Target, an FeS cluster biogenesis domain-containing protein from Bacillaceae: MKLEISQEAAQWYKEELELQANQSLRLFVRYGGVGGLQPGFSLAVKPEQPKEPLTQTSKEEITFYIEEEDSWYFDGHDLTVKYDASLDEPSFDYNETA

Starting antibody Fv: VH: QVQLVQSGAEVKKPGESVKVSCKASGYISNLPFSHWVRQAPGQGLEWMGWINTVIDYTQYNEKFKGRVTITADKSTSTAYMELSSLRSEDTAVYYCARANEAIAYWGQGTTVTVSS VL: DIQMTQSPSSLSASVGDRVTITCKASQNIDDDLAWYQQKPGKAPKLLISSATSLESGVPSRFSGSGSGTDFTLTISSLQPEDFATYFCQQYLTTPFTFGQGTKVEIK

This is the structural model for those sequences.
Amino acid sequence: MKLEISQEAAQWYKEELELQANQSLRLFVRYGGVGGLQPGFSLAVKPEQPKEPLTQTSKEEITFYIEEEDSWYFDGHDLTVKYDASLDEPSFDYNETA
Amino acid sequence: QVQLVQSGAEVKKPGESVKVSCKASGYISNLPFSHWVRQAPGQGLEWMGWINTVIDYTQYNEKFKGRVTITADKSTSTAYMELSSLRSEDTAVYYCARANEAIAYWGQGTTVTVSS
Amino acid sequence: DIQMTQSPSSLSASVGDRVTITCKASQNIDDDLAWYQQKPGKAPKLLISSATSLESGVPSRFSGSGSGTDFTLTISSLQPEDFATYFCQQYLTTPFTFGQGTKVEIK
């Protein structure tokens, strides 16, 4: 499973959450919400230090990562985090792993 | 017409197991979560666990972990909850419920009485 | 686990009264809070989701407010069919937890 984030999305999170350099942002599975890959779940974010990261990437001096405990959610998909300019917010693109 | 219909009342002895069924009909059979909630006489509500029936993902309240098993049969739109090693304090009404997020649809309840 | 504490545990009121029930979470639950009504021998009935969103078919005299840790259910003018026990429930994180209930009785 591969995690990518655009510079625009990373900058948005950094500003919105007032993140400092070298902080970590966890992408985690929550109950409910809309637009998720699995029915009845969605992806959310919170500042948190990694424990057992499945995958991670660094952008804007922030580490973005997914924990092993959330691997079930992605079920053969990679995640690309983009910036949606029309909504002025990040968006999650789930793509099947080749 | 949407309904959650549970199996009938059960009387059990300590140490036995009980398996309660819950059949969904109508559009609620497409809601991804099947929850189980119990209520002892004169007490509040206690969440036991769930199954996401689309992906077969379960979580249990740690209080019941090791004694509760939640399963589903997608072909019959039926969820099951099995509680093993029954104790007298397991005497309660057991509800199934279906949800996408907040629990909107509840079964009629199944009374389980555990007595020696 | 997130504890949900309701106040009061019971109250007596007359038809037409304004009734207020509070629910406090032991930690922030954003707006992931539901309110239920339960009558004796019946399953709970969802009244409000997302702290403030009235469920379809629920009378407009019911309203919810709050976010974070402090939440309120209000019945603006109590009706005879509203005498019941009311529960709050958080659904931010498992295990989902309910308040202990508030019994609304006729005065």

The site on the target comprises strand residues R30, Y31 and F41, loop residues G32, G33, Q38, P39 and G40, and W72 in a helix. At the start, target Y31 is surrounded by heavy-chain F33, H35, W50 and E101 and light-chain Y91 and F96. Heavy-chain CDR-H2 covers target P39, F41 and W72, while heavy-chain E101 and light-chain D32 form salt bridges with target R30.

All structures and binding effects here are computed, not measured at the bench. Numbering runs sequentially along each chain. Every step starts from the reference, meaning the best design so far.

Step 1 changes heavy-chain P to A at position 32 and F to A at position 33. With these in place, the binder is predicted to bind worse. In the reference, these CDR-H1 residues cover adjoining ground: P32 rests on target P39, and F33 on target Y31, G40 and F41. The variant cannot be placed reliably, perhaps because two methyl groups supply too little surface. The starting design remains the reference.

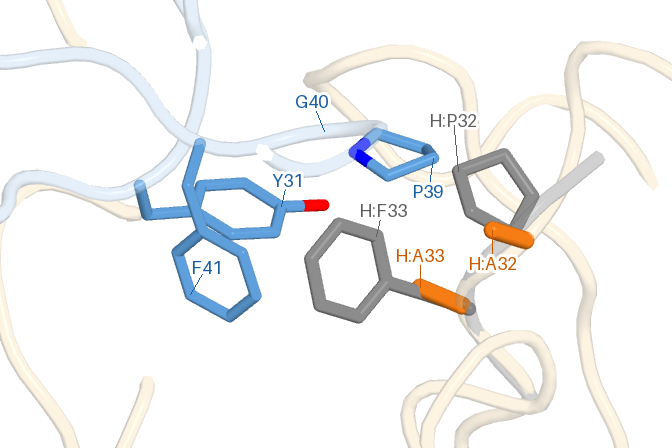
Heavy-chain P to A at position 32 and F to A at position 33, overlaid on the earlier pose near target Y31, P39, G40 and F41, with old side chains gray, new ones orange and target residues blue. Each close-up shows one of several predicted models, with close polar atoms joined by dashes; the text goes by what most predictions agree on, which may be fewer bonds.

Step 2 changes heavy-chain D to G at position 56 and light-chain Y to W at position 91. Following these edits, the modelled complex is more stable. Position 56, in CDR-H2, makes no lasting target contact either way. In CDR-L3, W91 lies against target Y31 as the tyrosine does, and heavy-chain E101 gains a hydrogen bond to the target G33 backbone. The broader indole may cover target Y31 better, though neither edit is tested alone. Both carry forward.

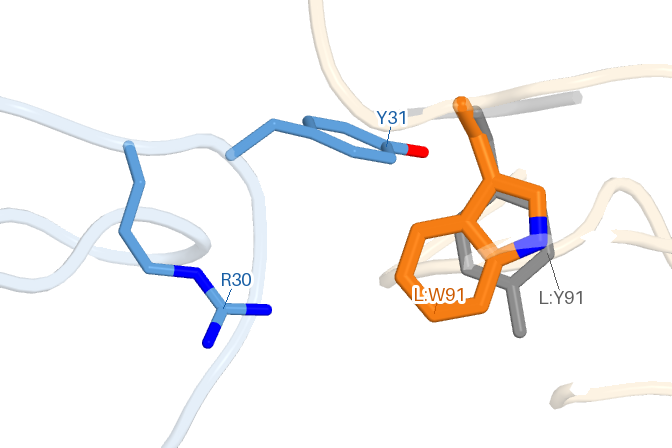
Light-chain Y to W at position 91, with target R30 and Y31.

Step 3 changes light-chain F to I at position 96. By the model's reckoning, this is a weaker binder than the reference. F96, in CDR-L3, sits against target Y31, and with isoleucine no dependable binding arrangement emerges. Hydrophobicity alone seems insufficient here, and the flat ring probably matters. F96 stays.

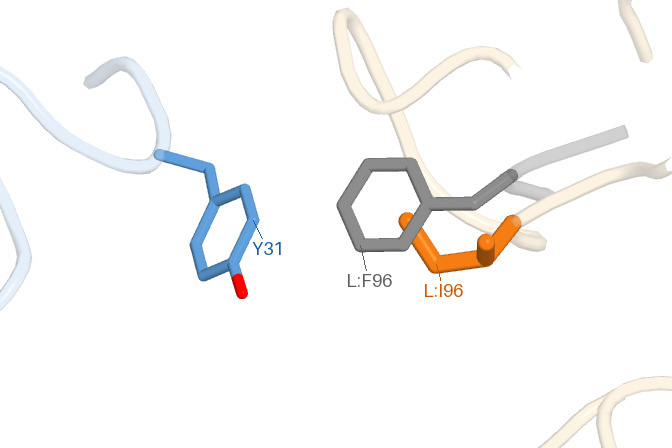
Light-chain F to I at position 96, with target Y31.

Step 4 changes heavy-chain F to Y at position 33 and A to K at position 99. The prediction flags the pair as probably much looser than the reference. F33 spans target Y31, G40 and F41, while A99 in CDR-H3 only grazes target Y31. The variant's position is uncertain, but an added hydroxyl or a long charged chain could be hard to bury among these rings. Neither is kept.

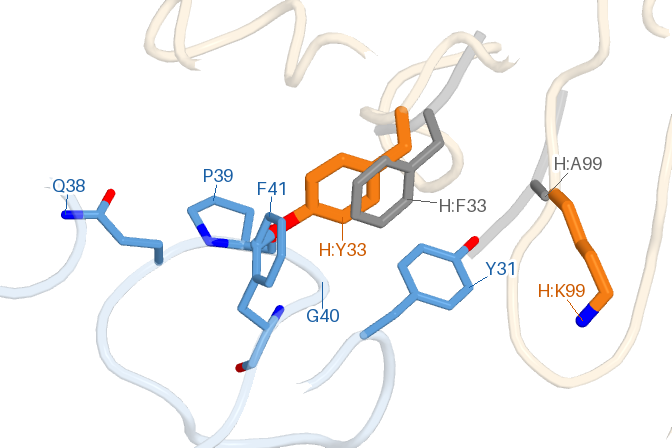
Heavy-chain F to Y at position 33 and A to K at position 99, with target Y31 and Q38 through F41.

Step 5 changes heavy-chain P to E at position 32 and I to M at position 103. One would expect this variant to bind more tightly than the reference. E32 keeps the proline's contact with target P39 and extends to target G40, and heavy-chain I55 picks up target F41. Position 103, in CDR-H3, has no consistent target contact before or after. Wider coverage of the target loop may help, as might an indirect effect of methionine. Both edits join the reference.

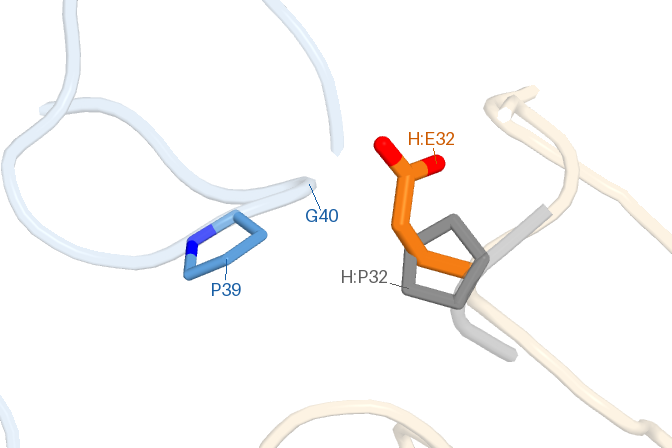
Heavy-chain P to E at position 32, with target P39 and G40.

Step 6 changes heavy-chain A to N at position 102. With this in place, predicted binding is worse. The CDR-H3 alanine has no regular target contact, and asparagine merely brushes target Y31. Meanwhile heavy-chain E101 loses its salt bridge to target R30, and heavy-chain E32 and H35 lose packing against target G40 and Y31, respectively. The larger residue appears to unsettle its neighbours, and A102 stays.

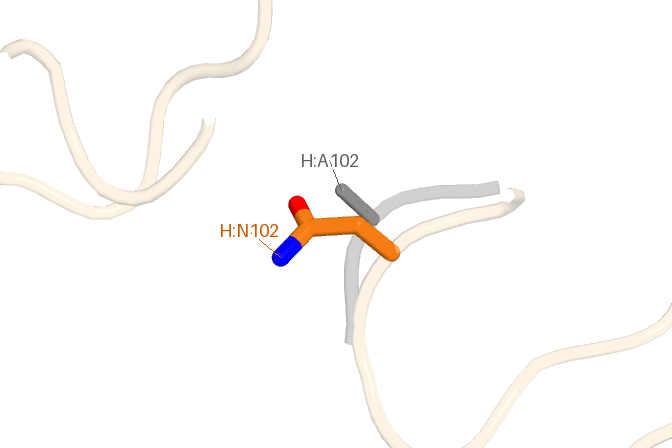
Heavy-chain A to N at position 102, with no target residue near enough to draw.

Step 7 changes heavy-chain V to L at position 54 and light-chain F to E at position 96. Following these edits, the computed complex is far less stable. In the reference, V54 in CDR-H2 touches target P39, and F96 touches target Y31. The new contacts cannot be assigned with confidence. Trading a ring for a carboxylate beside target Y31 is a likely cost, in keeping with step 3, though leucine may contribute. Both are dropped.

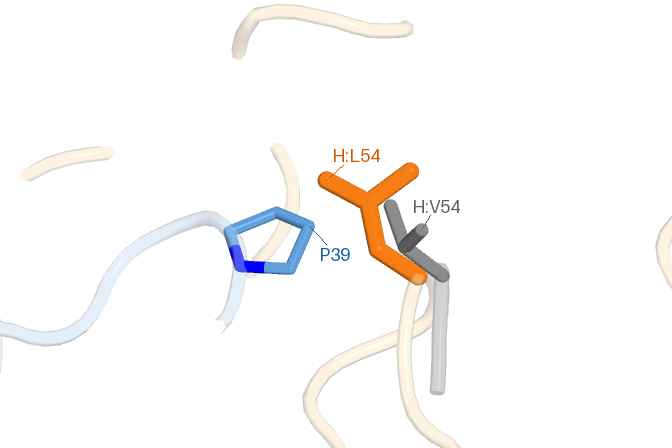
Heavy-chain V to L at position 54, overlaid on the earlier pose near target P39.

Step 8 changes heavy-chain I to A at position 55 and Y to W at position 57. By the model's reckoning, the variant is a much weaker binder. In the reference CDR-H2, I55 meets target Q38, F41 and W72, and Y57 leans on target W72. The variant has no trustworthy placement. Tryptophan may be too bulky here, and the shortening at position 55 cannot be judged separately. The reference stands.

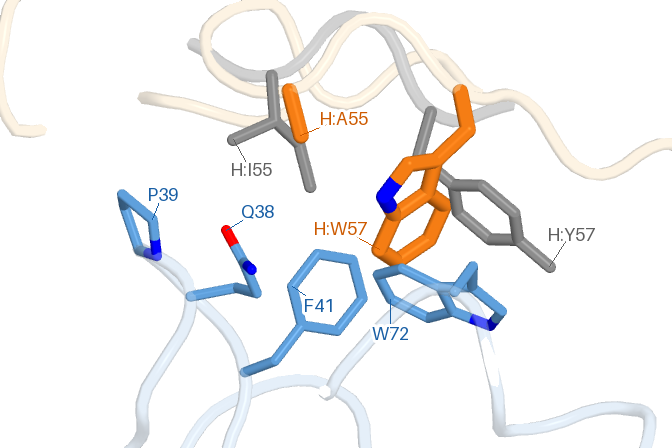
Heavy-chain I to A at position 55 and Y to W at position 57, overlaid on the earlier pose near target Q38, P39, F41 and W72.

Step 9 changes heavy-chain Y to L at position 57. The prediction flags it as probably tighter than the reference. Where the reference tyrosine reaches only target W72, leucine contacts both target F41 and W72. A medium-sized aliphatic chain seems to fit against these two rings better than a large aromatic one. L57 carries forward.

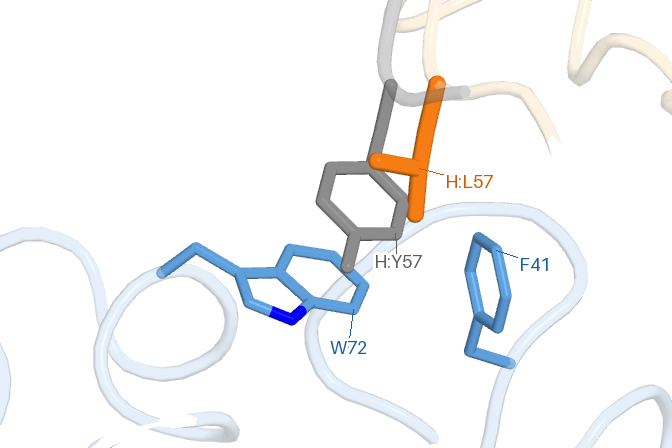
Heavy-chain Y to L at position 57, with target F41 and W72.

Step 10 changes heavy-chain N to F at position 100 and E to R at position 101. One would expect far weaker binding than the reference. In CDR-H3, F100 turns the asparagine's glancing contacts into packing against target G32, G33 and V34. R101 keeps the backbone hydrogen bond to target Y31 but replaces the salt bridge with a positive charge next to target R30. Heavy-chain W50 also loses target Y31. Charge repulsion plausibly outweighs the added packing, and neither edit is kept.

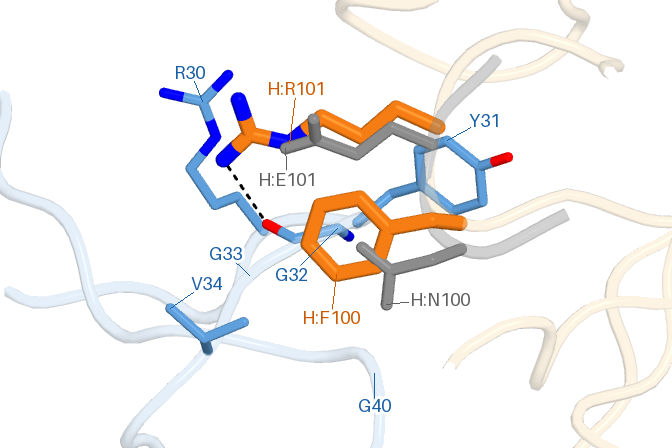
Heavy-chain N to F at position 100 and E to R at position 101, with target R30 through V34 and G40.

Step 11 changes heavy-chain I to G at position 55 and E to Q at position 101. With these in place, the binder is predicted to bind about the same. Glycine gives up the isoleucine's contacts with target P39 and F41. Q101 loses the salt bridge to target R30 and the hydrogen bond to target G33, but retains the backbone bond to target Y31 and packing against target G32. The lost contacts look dispensable, unless the edits offset each other. The reference is unchanged.

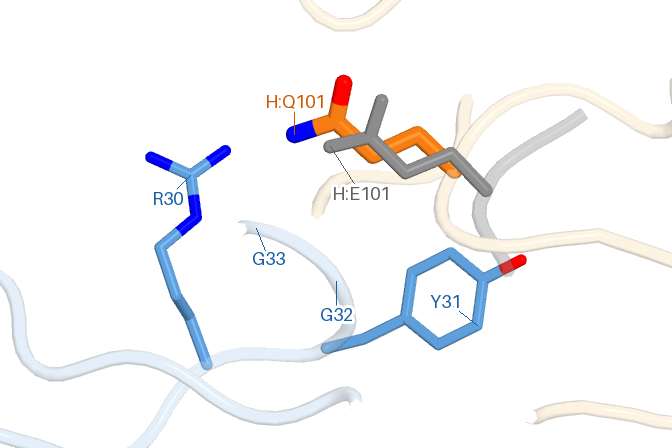
Heavy-chain E to Q at position 101, with target R30 through G33.

Step 12 changes heavy-chain N to G at position 52 and L to V at position 57. Following these edits, the modelled complex is much less stable. N52, in CDR-H2, hydrogen-bonds to the target P39 backbone and rests on target F41, while L57 bridges target F41 and W72. The variant's geometry is unresolved. Glycine has no side chain to make that bond and valine has less reach, so either could be responsible. Both are discarded.

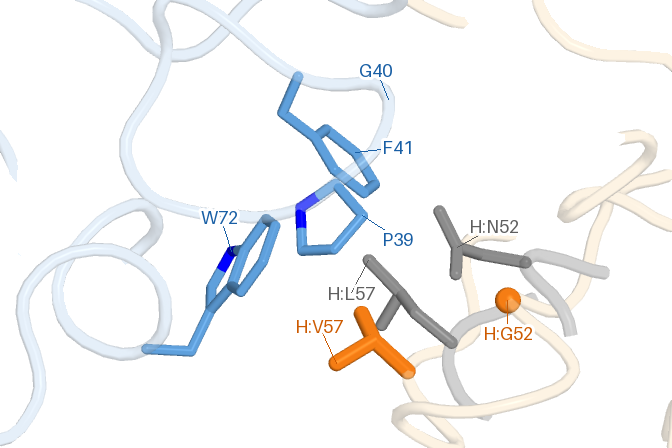
Heavy-chain N to G at position 52 and L to V at position 57, with target P39, G40, F41 and W72.

Step 13 changes heavy-chain I to K at position 55 and E to D at position 101. The model reckons this a far weaker binder than the reference, and it finds no convincing fit. Lysine brings charge to where I55 meets nonpolar target P39 and F41, and aspartate shortens the reach toward target R30. Since step 11 tolerates neutral replacements at both positions, misplaced charge is a likelier cause than lost contacts. Neither edit is adopted.

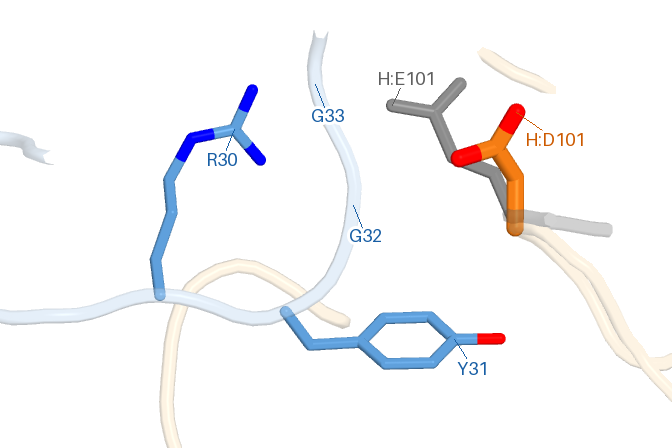
Heavy-chain E to D at position 101, with target R30 through G33.

Step 14 changes heavy-chain F to P at position 33. The prediction flags it as probably far looser than the reference. The ring that spans target Y31, G40 and F41 is gone, and no clear binding mode remains. This single edit shows that the position is sensitive, although proline may distort the backbone as well as remove packing. F33 stays.

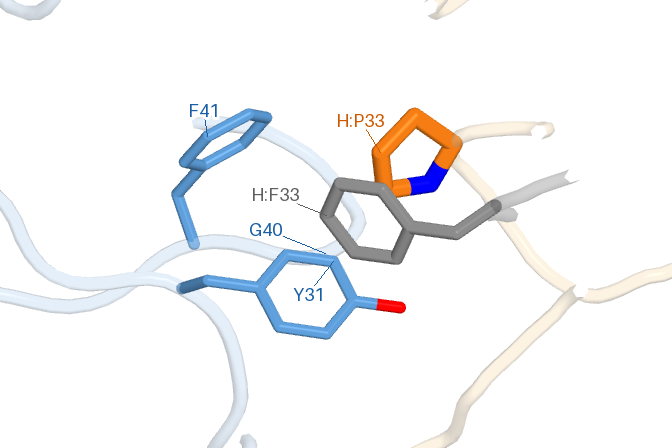
Heavy-chain F to P at position 33, with target Y31, G40 and F41.

Step 15 changes heavy-chain E to I at position 32 and light-chain F to W at position 96. One would expect the variant to bind more weakly than the reference. I32 still touches target P39 and G40, and W96 still touches target Y31, so the contacts do not explain the decline. Both edits are set aside.

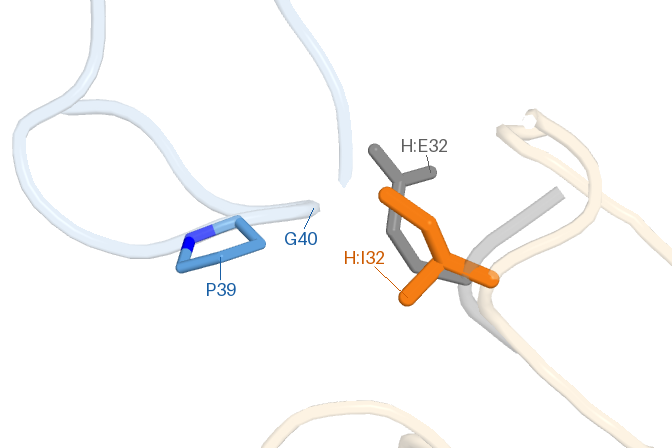
Heavy-chain E to I at position 32, with target P39 and G40.

Step 16 changes light-chain D to N at position 32 and L to A at position 92. With these in place, the binder is predicted to bind better. In CDR-L1, the salt bridge from D32 to target R30 gives way to a faint contact from N32. Position 92, in CDR-L3, has no persistent target contact in either form. The contacts leave the gain unexplained, but this salt bridge appears unnecessary. Both edits carry forward.

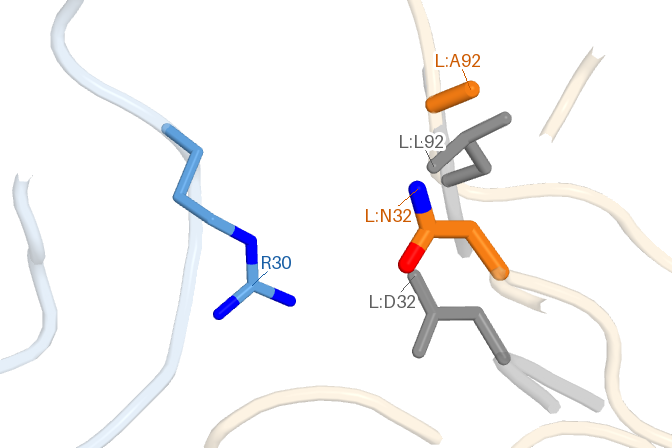
Light-chain D to N at position 32 and L to A at position 92, with target R30.

Step 17 changes heavy-chain N to R at position 100 and light-chain F to W at position 96. Following these edits, the computed complex is less stable. In the current reference, N100 lies against target G32 and G33 and hydrogen-bonds to the latter's backbone, whereas R100 only skims target Y31 and G32. W96 keeps contact with target Y31. Heavy-chain E32 loses a hydrogen bond to the target G40 backbone, while heavy-chain I55 gains target W72 and heavy-chain E101 bonds to target G33. A poorer fit to the target's glycines may outweigh those gains. Neither edit is kept.

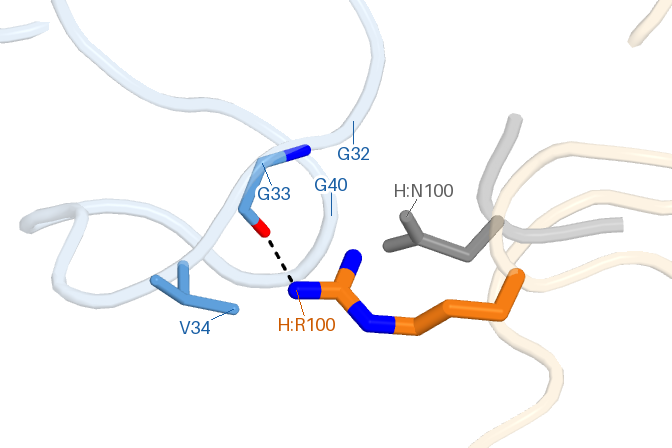
Heavy-chain N to R at position 100, with target G32, G33, V34 and G40.

The best design overall comes from step 16 and is predicted to bind far better than the start. It carries heavy-chain E32, G56, L57 and M103 and light-chain N32, W91 and A92.

Final sequence: VH: QVQLVQSGAEVKKPGESVKVSCKASGYISNLEFSHWVRQAPGQGLEWMGWINTVIGLTQYNEKFKGRVTITADKSTSTAYMELSSLRSEDTAVYYCARANEAMAYWGQGTTVTVSS VL: DIQMTQSPSSLSASVGDRVTITCKASQNIDDNLAWYQQKPGKAPKLLISSATSLESGVPSRFSGSGSGTDFTLTISSLQPEDFATYFCQQWATTPFTFGQGTKVEIK

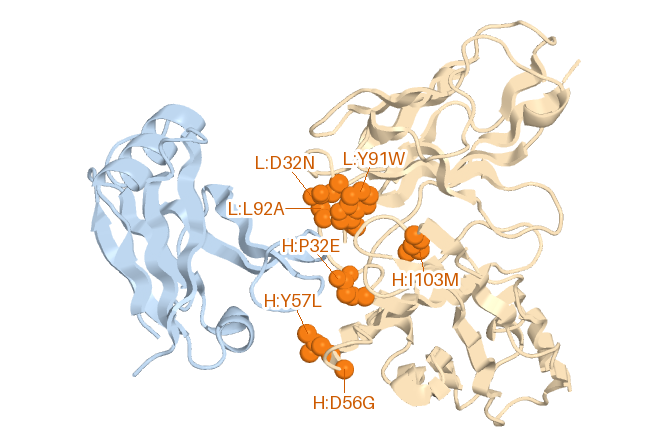
The whole final complex, with the target pale blue, the binder pale orange and side chains that differ from the start as orange spheres.

For this target, the predictions favor an aromatic enclosure around its Y31, built from heavy-chain F33, H35 and W50 and light-chain W91 and F96, with the histidine adding a hydrogen bond. Every variant that replaces either phenylalanine fares worse. Over target P39, F41 and W72 they favor moderate nonpolar side chains, most clearly leucine at heavy-chain position 57. Along the target's loops they favor polar side chains that can bond to backbone, as heavy-chain E32, N52 and N100 do.

Near target R30, salt bridges appear optional: heavy-chain position 101 takes glutamate or, in one paired edit, glutamine, and light-chain position 32 can be neutral. The predictions argue against enlarging heavy-chain A102. Less certainly, because the evidence comes from paired edits, they also argue against arginine or aspartate at heavy-chain position 101, tryptophan or valine at heavy-chain position 57, and new charges against the target's aromatic rings.